Binder substitutions against Bacteroidota 7,8-dihydroneopterin aldolase

The target was 7,8-dihydroneopterin aldolase from Bacteroidota.

Target sequence: MDQIALEGMEFFAFHGYYDEEQRIGNKYGVDLFIRTDLLAAGASDKLDNTVNYEVLYRLIAEEMRAPARLLEHVAHRVLDRVMAELPHVQQVKISVSKFNPPLGGICHRARVTLKRKR

Starting minibinder: GEKKELEKAKKEIRKEVAKQLKELKKDLKKLRGKKKATSSKAEKRKLQRQIDQREFEFGMVYFEAHKYLLQNFKSISYKEVVDFLFDITEGF

Backbone model:
């Protein structure tokens, strides 16, 4: 099954389990991979036959603006919206990363990866 | 020692973050004014993207500041870094 990917998206956002995390904010990374049939889009050169990158980015940006306690929760919200609003998407995988998490030592990122199938 | 280096770093960070916050507020005032002045949905979306990008750029200054303090100084806690930076910006 064919794939569209948006990789390396970065946001400054206010997620986190601790109140201090939500006060100060942090850098977050998002990678999104969807599985869908791209034959018609490839053959026709028509946007209506594919999944629009701008729509995907907008969905992600909107959910990143709403603070969540868990990375899993914001990831789950994005998956819910993709499956509800984009009926041609058969599978979606999202990774949400928190950079420099406050663990008391050096850690480049903490990342969750969630998947959804239709 | 580390205490003297930490206070030097905090002083430099306070100066830089305050400078960048002033520039952010100036830029956002212009962009938000333009957005309020147009009735075009397409122009509003374009201006909102510019606002978002500008806020992200300031967010990176803030992120780099707390990353630097946490990675280079063991005598300052996460809560102390948060309080320090929030004092400078008041939640910009």
């Amino acid at each position: 099954m064919d794939q569209i990917a948006l990789e390396g998206m970065e946001f400054f956002a206010f997620h986190g389990y601790y109140d201090e995390e939500q006060r100060i904010g942090n850098k977050y990374g998002v990678d999104l991979f969807i599985r869908t049939d791209l034959l018609a889009a490839g053959a026709s050169d028509k946007l209506d036959n594919t999944v629009n990158y701008e729509v995907l980015y907008r969905l992600i940006a909107e959910e990143m603006r709403a603070p969540a306690r868990l990375l899993e929760h914001v990831a789950h919200r994005v998956l819910d919206r993709v499956m509800a609003e984009l009926p041609h998407v058969q599978q979606v995988k999202i990774s949400v990363s928190k950079f420099n998490p406050p663990l008391g030592g050096i850690c480049h990122r903490a990342r969750v990866t969630l998947k959804r199938k239709r | 020692g580390e205490k003297k280096e930490l206070e030097k770093a905090k002083k430099e960070i306070r100066k830089e973050v305050a400078k960048q916050l002033k520039e952010l507020k100036k830029d956002l005032k212009k962009l938000r004014g333009k957005k309020k002045a147009t009735s075009s949905k397409a122009e509003k979306r374009k201006l909102q993207r510019q606002i978002d990008q500008r806020e992200f750029e300031f967010g990176m200054v803030y992120f780099e500041a707390h990353k630097y303090l946490l990675q280079n100084f063991k005598s300052i806690s996460y809560k102390e870094v948060v309080d320090f930076l929030f004092d400078i910006t008041e939640g910009f």

All structures and binding effects here were predicted by computation, and none was measured experimentally.

Round 1. The binder bearing F63I was predicted to underperform the template, meaning the best design so far, here the starting one. On the binder's second helix, F63 had rested against target N26, K27, F99 and N100. Isoleucine kept N26 and K27 and picked up F12 but no longer reached F99 or N100, while binder M60 and Y62 also lost packing. A short, branched side chain probably could not span this patch as the ring had.

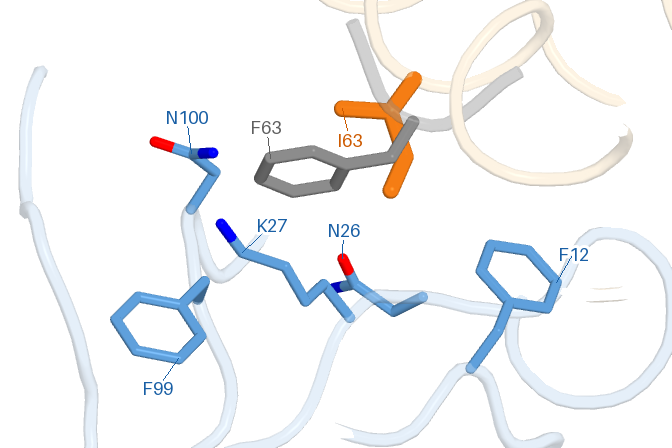
F63I with target F12, N26, K27, F99 and N100, showing the old side chain in gray, the new one in orange and target residues in blue. In every panel, a dashed line is a polar contact in that particular model; a bond that most other predictions lack is treated as absent in the text.

Round 2. Computationally, the binder carrying F86L bound favorably compared with the template, and replaced it. At this third-helix position, phenylalanine had packed against target R23 alone, whereas leucine also met I24. The smaller aliphatic side chain may have fitted better between the two, although neighboring binder L85 lost its own packing against I24.

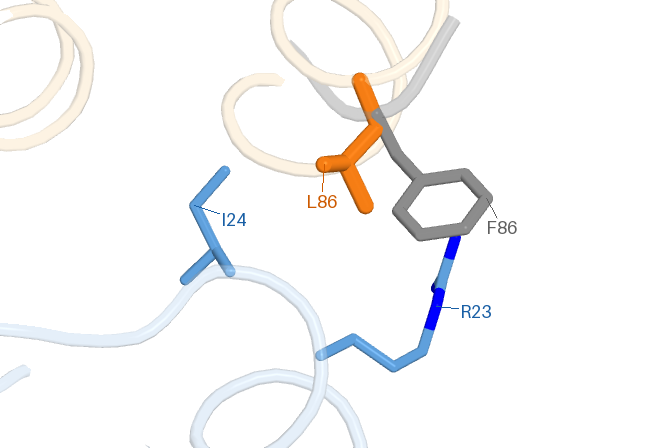
F86L with target R23 and I24.

Round 3. The variant combining K10L, Y62K and F92V looked like a better binder in the predictions and became the template. Binder positions 10, in the first helix, and 92, at the chain's end, had no steady target contact before or after. On the second helix, Y62 had leaned on target I24, while lysine lay against F12 and hydrogen-bonded to the I24 backbone. Lysine's hydrocarbon stem and charged tip suit those roles, but the gain could not be assigned to any one substitution.

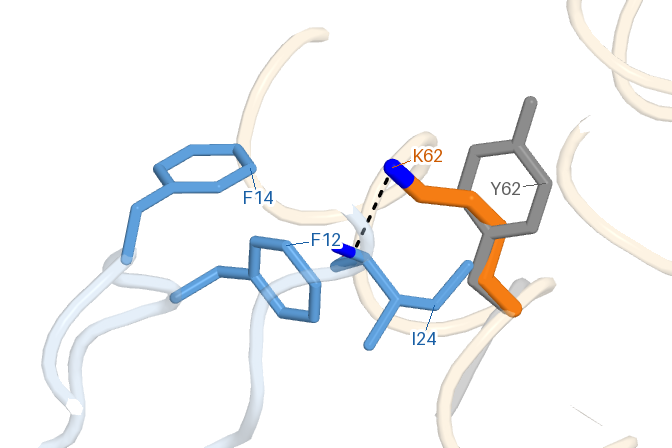
Y62K with target F12, F14 and I24.

Round 4. The binder bearing V82F underperformed the template in the models. On the third helix, valine had packed against target E20 and I24, and phenylalanine extended this to E21 and P102. However, binder Y78 lost its contact with target E21, and binder Q71 its hydrogen bond to target N100. The ring may have intruded on space that Y78 already used well.

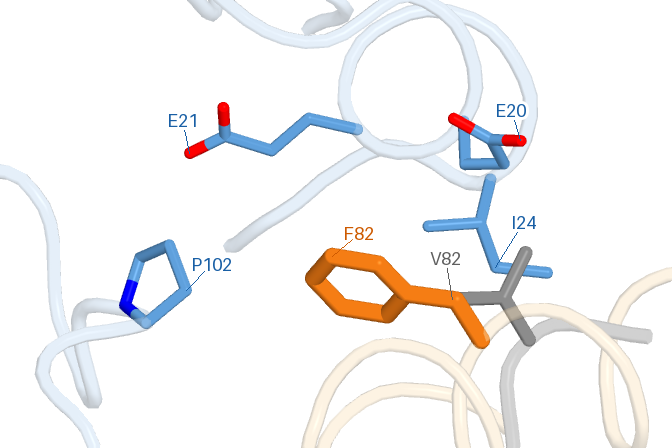
V82F with target E20, E21, I24 and P102.

Round 5. Computationally, the binder carrying H66K bound more favorably than the template, and was carried forward. On the second helix, histidine had only grazed target G25, N26 and N100. Lysine formed a hydrogen bond to the G25 backbone, while the bond from binder Q71 to target N100 disappeared. A long, flexible donor plausibly reached this loop more easily than a short ring.

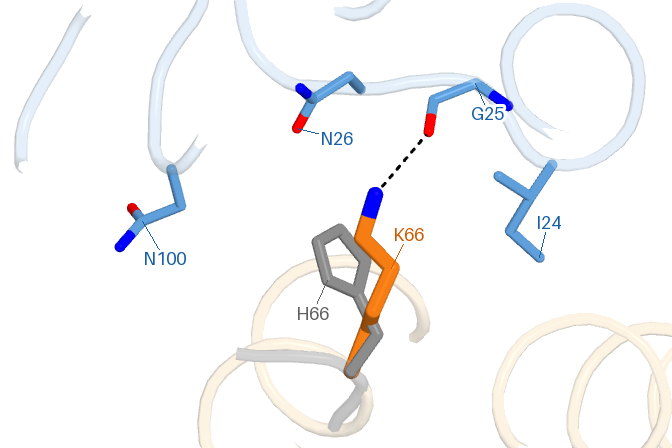
H66K with target I24, G25, N26 and N100.

Round 6. The K62I variant looked like neither a better nor a worse binder in the predictions, so K62 stayed. Isoleucine gave up lysine's packing on target F12 and its hydrogen bond to the I24 backbone, and packed against I24 instead. Hydrophobic contact could apparently stand in for the polar one.

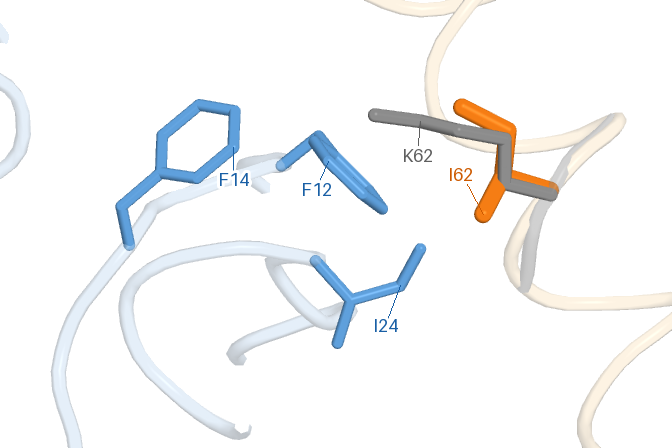
K62I with target F12, F14 and I24.

Round 7. The binder bearing G59H was predicted to underperform the template. Glycine, on the second helix, had made only glancing contact with target F12, whereas histidine packed against both F12 and F14. Binder F56, however, lost target E10, and binder K62 lost both its F12 packing and its bond to the I24 backbone. The added side chain probably kept the helix from lying close to the target.

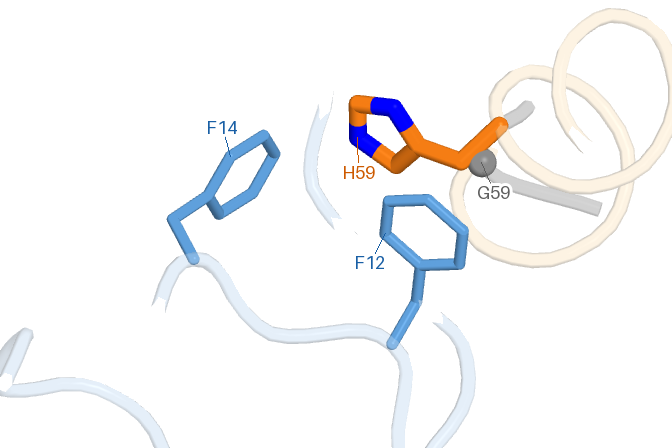
G59H with target F12 and F14.

Round 8. Computationally, the binder carrying M60Q, V82M and D83N bound far less favorably than the template. Binder M60, on the second helix, had packed against target K27, which glutamine merely brushed. Methionine at 82 kept target I24 but lost E20, and asparagine at 83 dropped aspartate's faint contact with target R23. Binder K66 also moved its hydrogen bond from target G25 to N26. Thinner packing on both helices may have been responsible, but the individual effects were not separated.

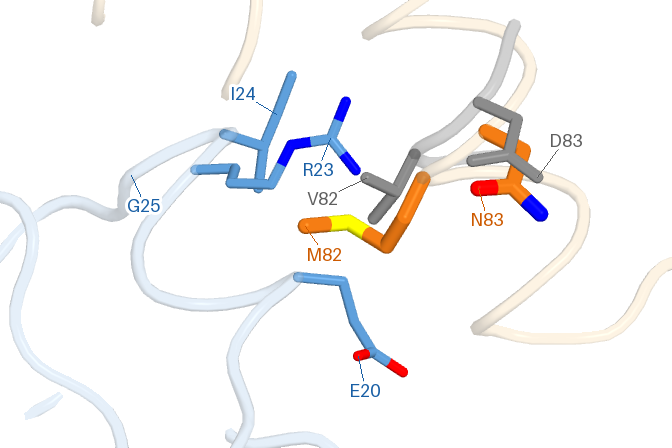
V82M and D83N with target E20, R23, I24 and G25.

Round 9. The F63Y variant was modelled as neither a better nor a worse binder, and F63 stayed. Tyrosine covered the same target residues, N26, K27, F99 and N100. Set beside the isoleucine result, this suggested that the aromatic ring mattered and the hydroxyl added little.

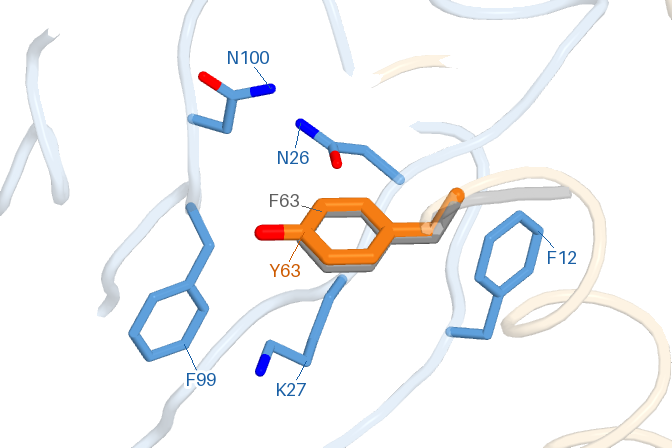
F63Y with target F12, N26, K27, F99 and N100.

Round 10. The binder bearing F63M, K67R and V82I was predicted to underperform the template by a wide margin. Methionine held target K27, F99 and N100 but lost N26. Arginine at second-helix position 67 scarcely met target N100, where lysine had packed. Isoleucine at 82 kept valine's partners, though binder Y78 lost target E21. Binder K62 also left target F12, and K66 lost its hydrogen bond. The result fitted a preference for a ring at 63 without isolating it.

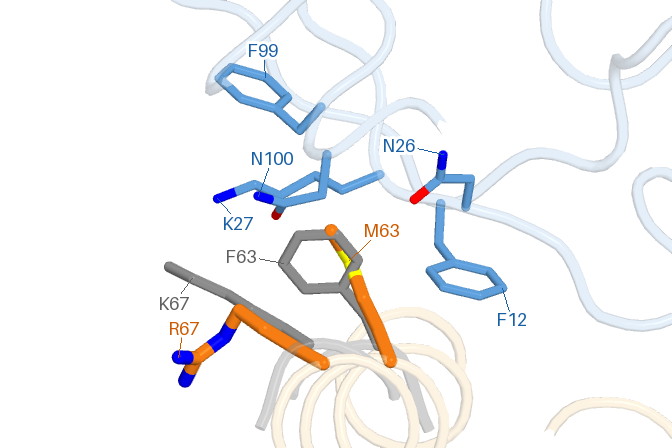
F63M and K67R with target F12, N26, K27, F99 and N100.

Round 11. Computationally, the binder carrying K62E, K67L and K79Y bound unfavorably compared with the template. Glutamate at 62 barely reached target F12 and I24, and it could not donate a hydrogen bond to a backbone carbonyl as lysine can. Leucine at 67 preserved packing on target N100, and tyrosine at third-helix position 79 firmed up a marginal contact with target E20. Binder F63 lost target F99. The weakened contacts at 62 and 63 were plausible causes, though no single substitution could be blamed.

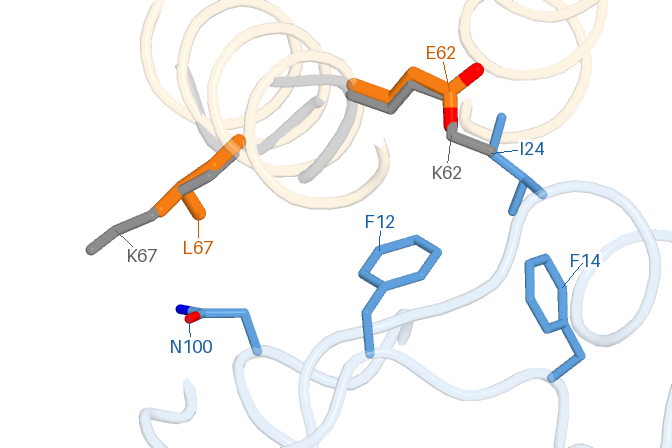
K62E and K67L with target F12, F14, I24 and N100.

Round 12. The Y78A variant looked like a worse binder in the predictions. On the third helix, tyrosine had packed against target E21 and P102, while alanine kept only a slight touch on P102. Binder K66 also lost its bond to target G25. Aromatic rings stack well on proline, and a methyl group probably left too much of this surface uncovered.

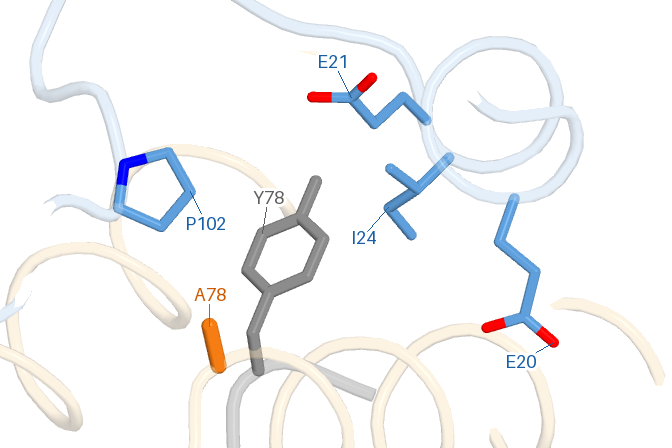
Y78A with target E20, E21, I24 and P102.

Round 13. The binder bearing D83P was predicted to perform like the template, which was kept. Aspartate had only skimmed target R23, and proline made no steady contact. Binder K66 switched its hydrogen bond from the target G25 backbone to N26. Position 83 seemed to contribute little, since even a residue that usually disturbs helices was tolerated.

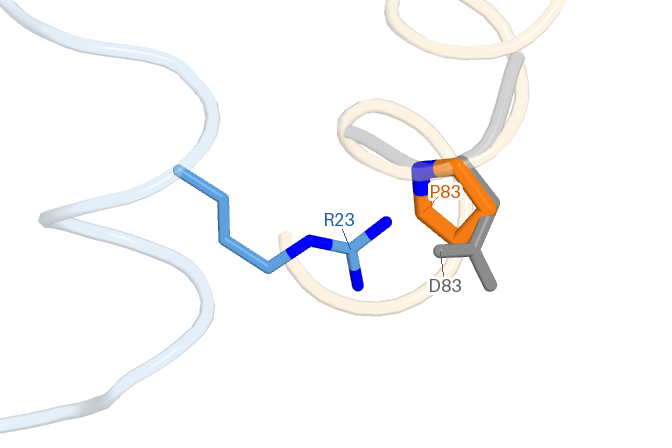
D83P with target R23.

Round 14. Computationally, the binder carrying K67N bound comparably to the template and was not adopted. Asparagine kept lysine's packing against target N100 and added a hydrogen bond to it, while binder K66 lost its bond to the target G25 backbone. The two changes may have canceled, or neither bond may have counted for much.

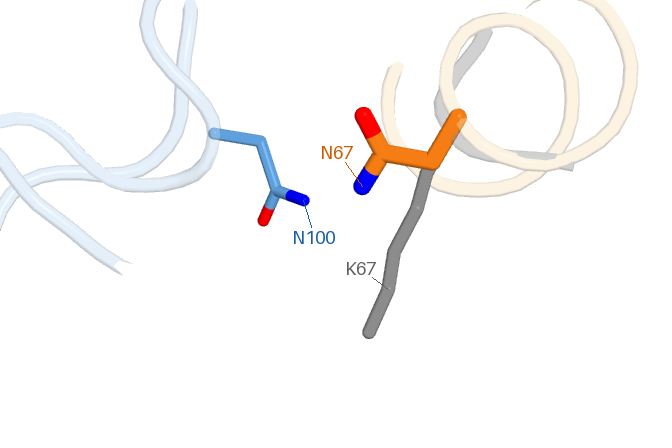
K67N with target N100.

Round 15. The variant with G59F, M60W and K67S looked like a far worse binder in the predictions. Phenylalanine at 59 packed against target F12 and F14, tryptophan added F12 to methionine's K27 contact, and serine traded packing on target N100 for a hydrogen bond. Meanwhile, binder F56 lost target E10 and F11, and binder K62 lost F12. This resembled G59H and suggested crowding around F12, although the substitutions could not be judged separately.

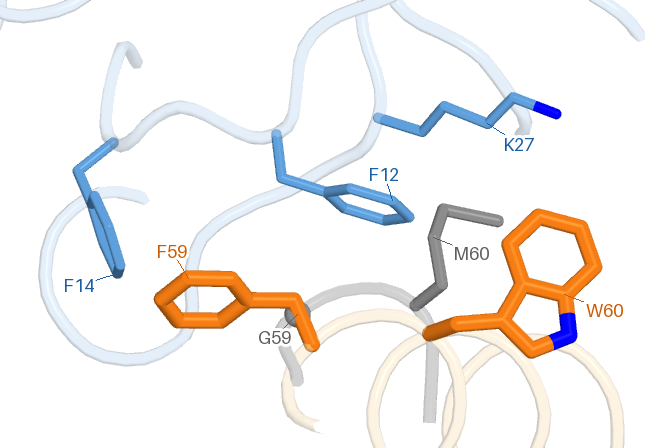
M60W and G59F with target F12, F14 and K27.

Round 16. The binder bearing L85Q underperformed the template in the models. Both side chains at this third-helix position only grazed target I24, and binder K66 gained a hydrogen bond to target N26, so the contacts did not explain the loss. Leucine may have helped hold the binder's own helices together.

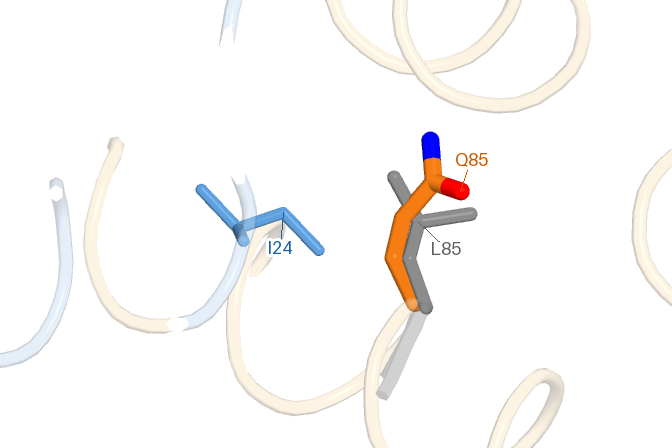
L85Q with target I24.

Round 17. Computationally, the binder carrying L10K, T38S and Y78A bound less favorably than the template. Binder position 10 and loop position 38 had no steady target contact in either form. Alanine at 78 packed on target P102 but lost E21, and binder K66 again lost its bond to target G25. A new salt bridge joined binder E90 to target R23. Since Y78A alone had also fared worse, it may have been enough to account for the result.

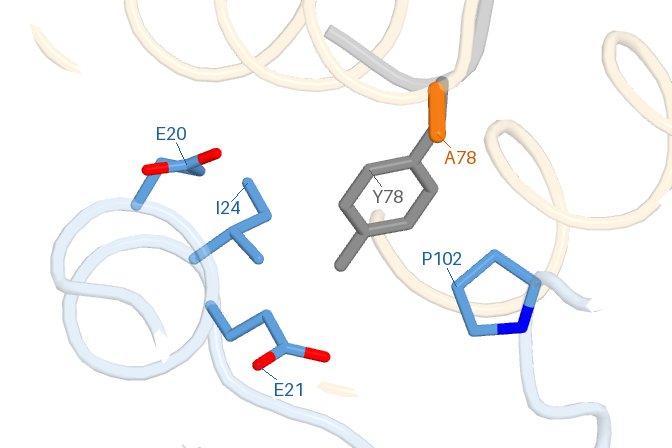
Y78A with target E20, E21, I24 and P102.

Round 18. The D83E variant was modelled as neither a better nor a worse binder, and D83 stayed. The longer glutamate turned a marginal contact with target R23 into a salt bridge. Such pairs often add little when exposed to water, which would also fit the tolerance of proline here.

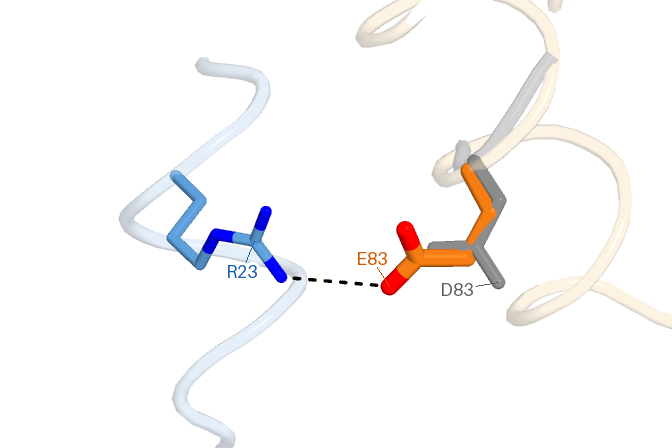
D83E with target R23.

Round 19. The binder bearing G59Q was predicted to underperform the template. Glutamine packed on target F12, which glycine had hardly touched. As with histidine, binder F56 lost target E10, and binder K62 lost F12 and its bond to the I24 backbone. Even a flexible side chain seemed too large here, and a salt bridge gained between binder D83 and target R23 did not compensate.

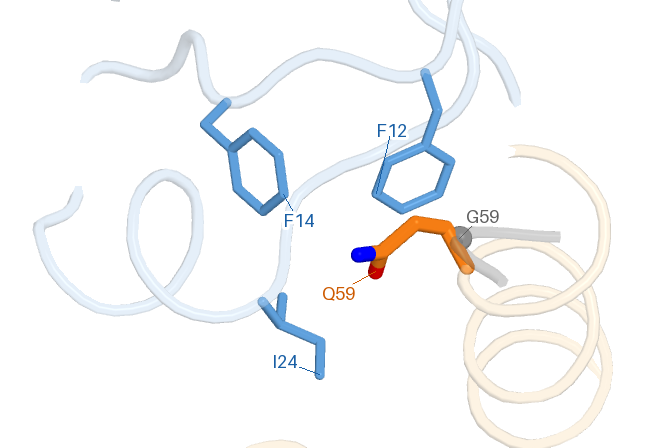
G59Q with target F12, F14 and I24.

The best design overall was the template from round 5, carrying K10L, Y62K, H66K, F86L and F92V. It was predicted to bind far better than the starting design, with a confidently modelled interface.

Final sequence: GEKKELEKALKEIRKEVAKQLKELKKDLKKLRGKKKATSSKAEKRKLQRQIDQREFEFGMVKFEAKKYLLQNFKSISYKEVVDFLLDITEGV

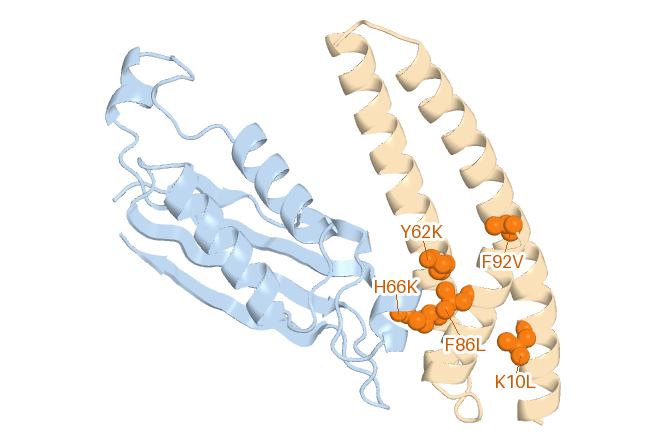
The final complex, with the target in pale blue, the binder in pale orange and side chains that differ from the start as orange spheres.

On the binder's second helix, the predictions favored an aromatic ring at 63, either phenylalanine or tyrosine, across target N26, K27, F99 and N100, and glycine at 59 beside target F12. Binder F56 covered target E10, F11 and F12, and M60 met K27, though neither was varied alone. Lysine or isoleucine served at 62 near target I24, and lysine or asparagine at 67 against target N100. Lysine was preferred to histidine at 66, although its bond to target G25 could be lost without a clear penalty.

On the third helix, the predictions favored tyrosine at 78 over target E21 and P102, compact valine at 82 against target E20 and I24, leucine at 86 against target R23 and I24, and leucine over glutamine at 85. They argued against adding bulk at 59, placing a ring at 82 or removing the rings at 63 and 78. A salt bridge from position 83 to target R23 brought no predicted gain, and new contacts generally did not pay when they displaced existing packing.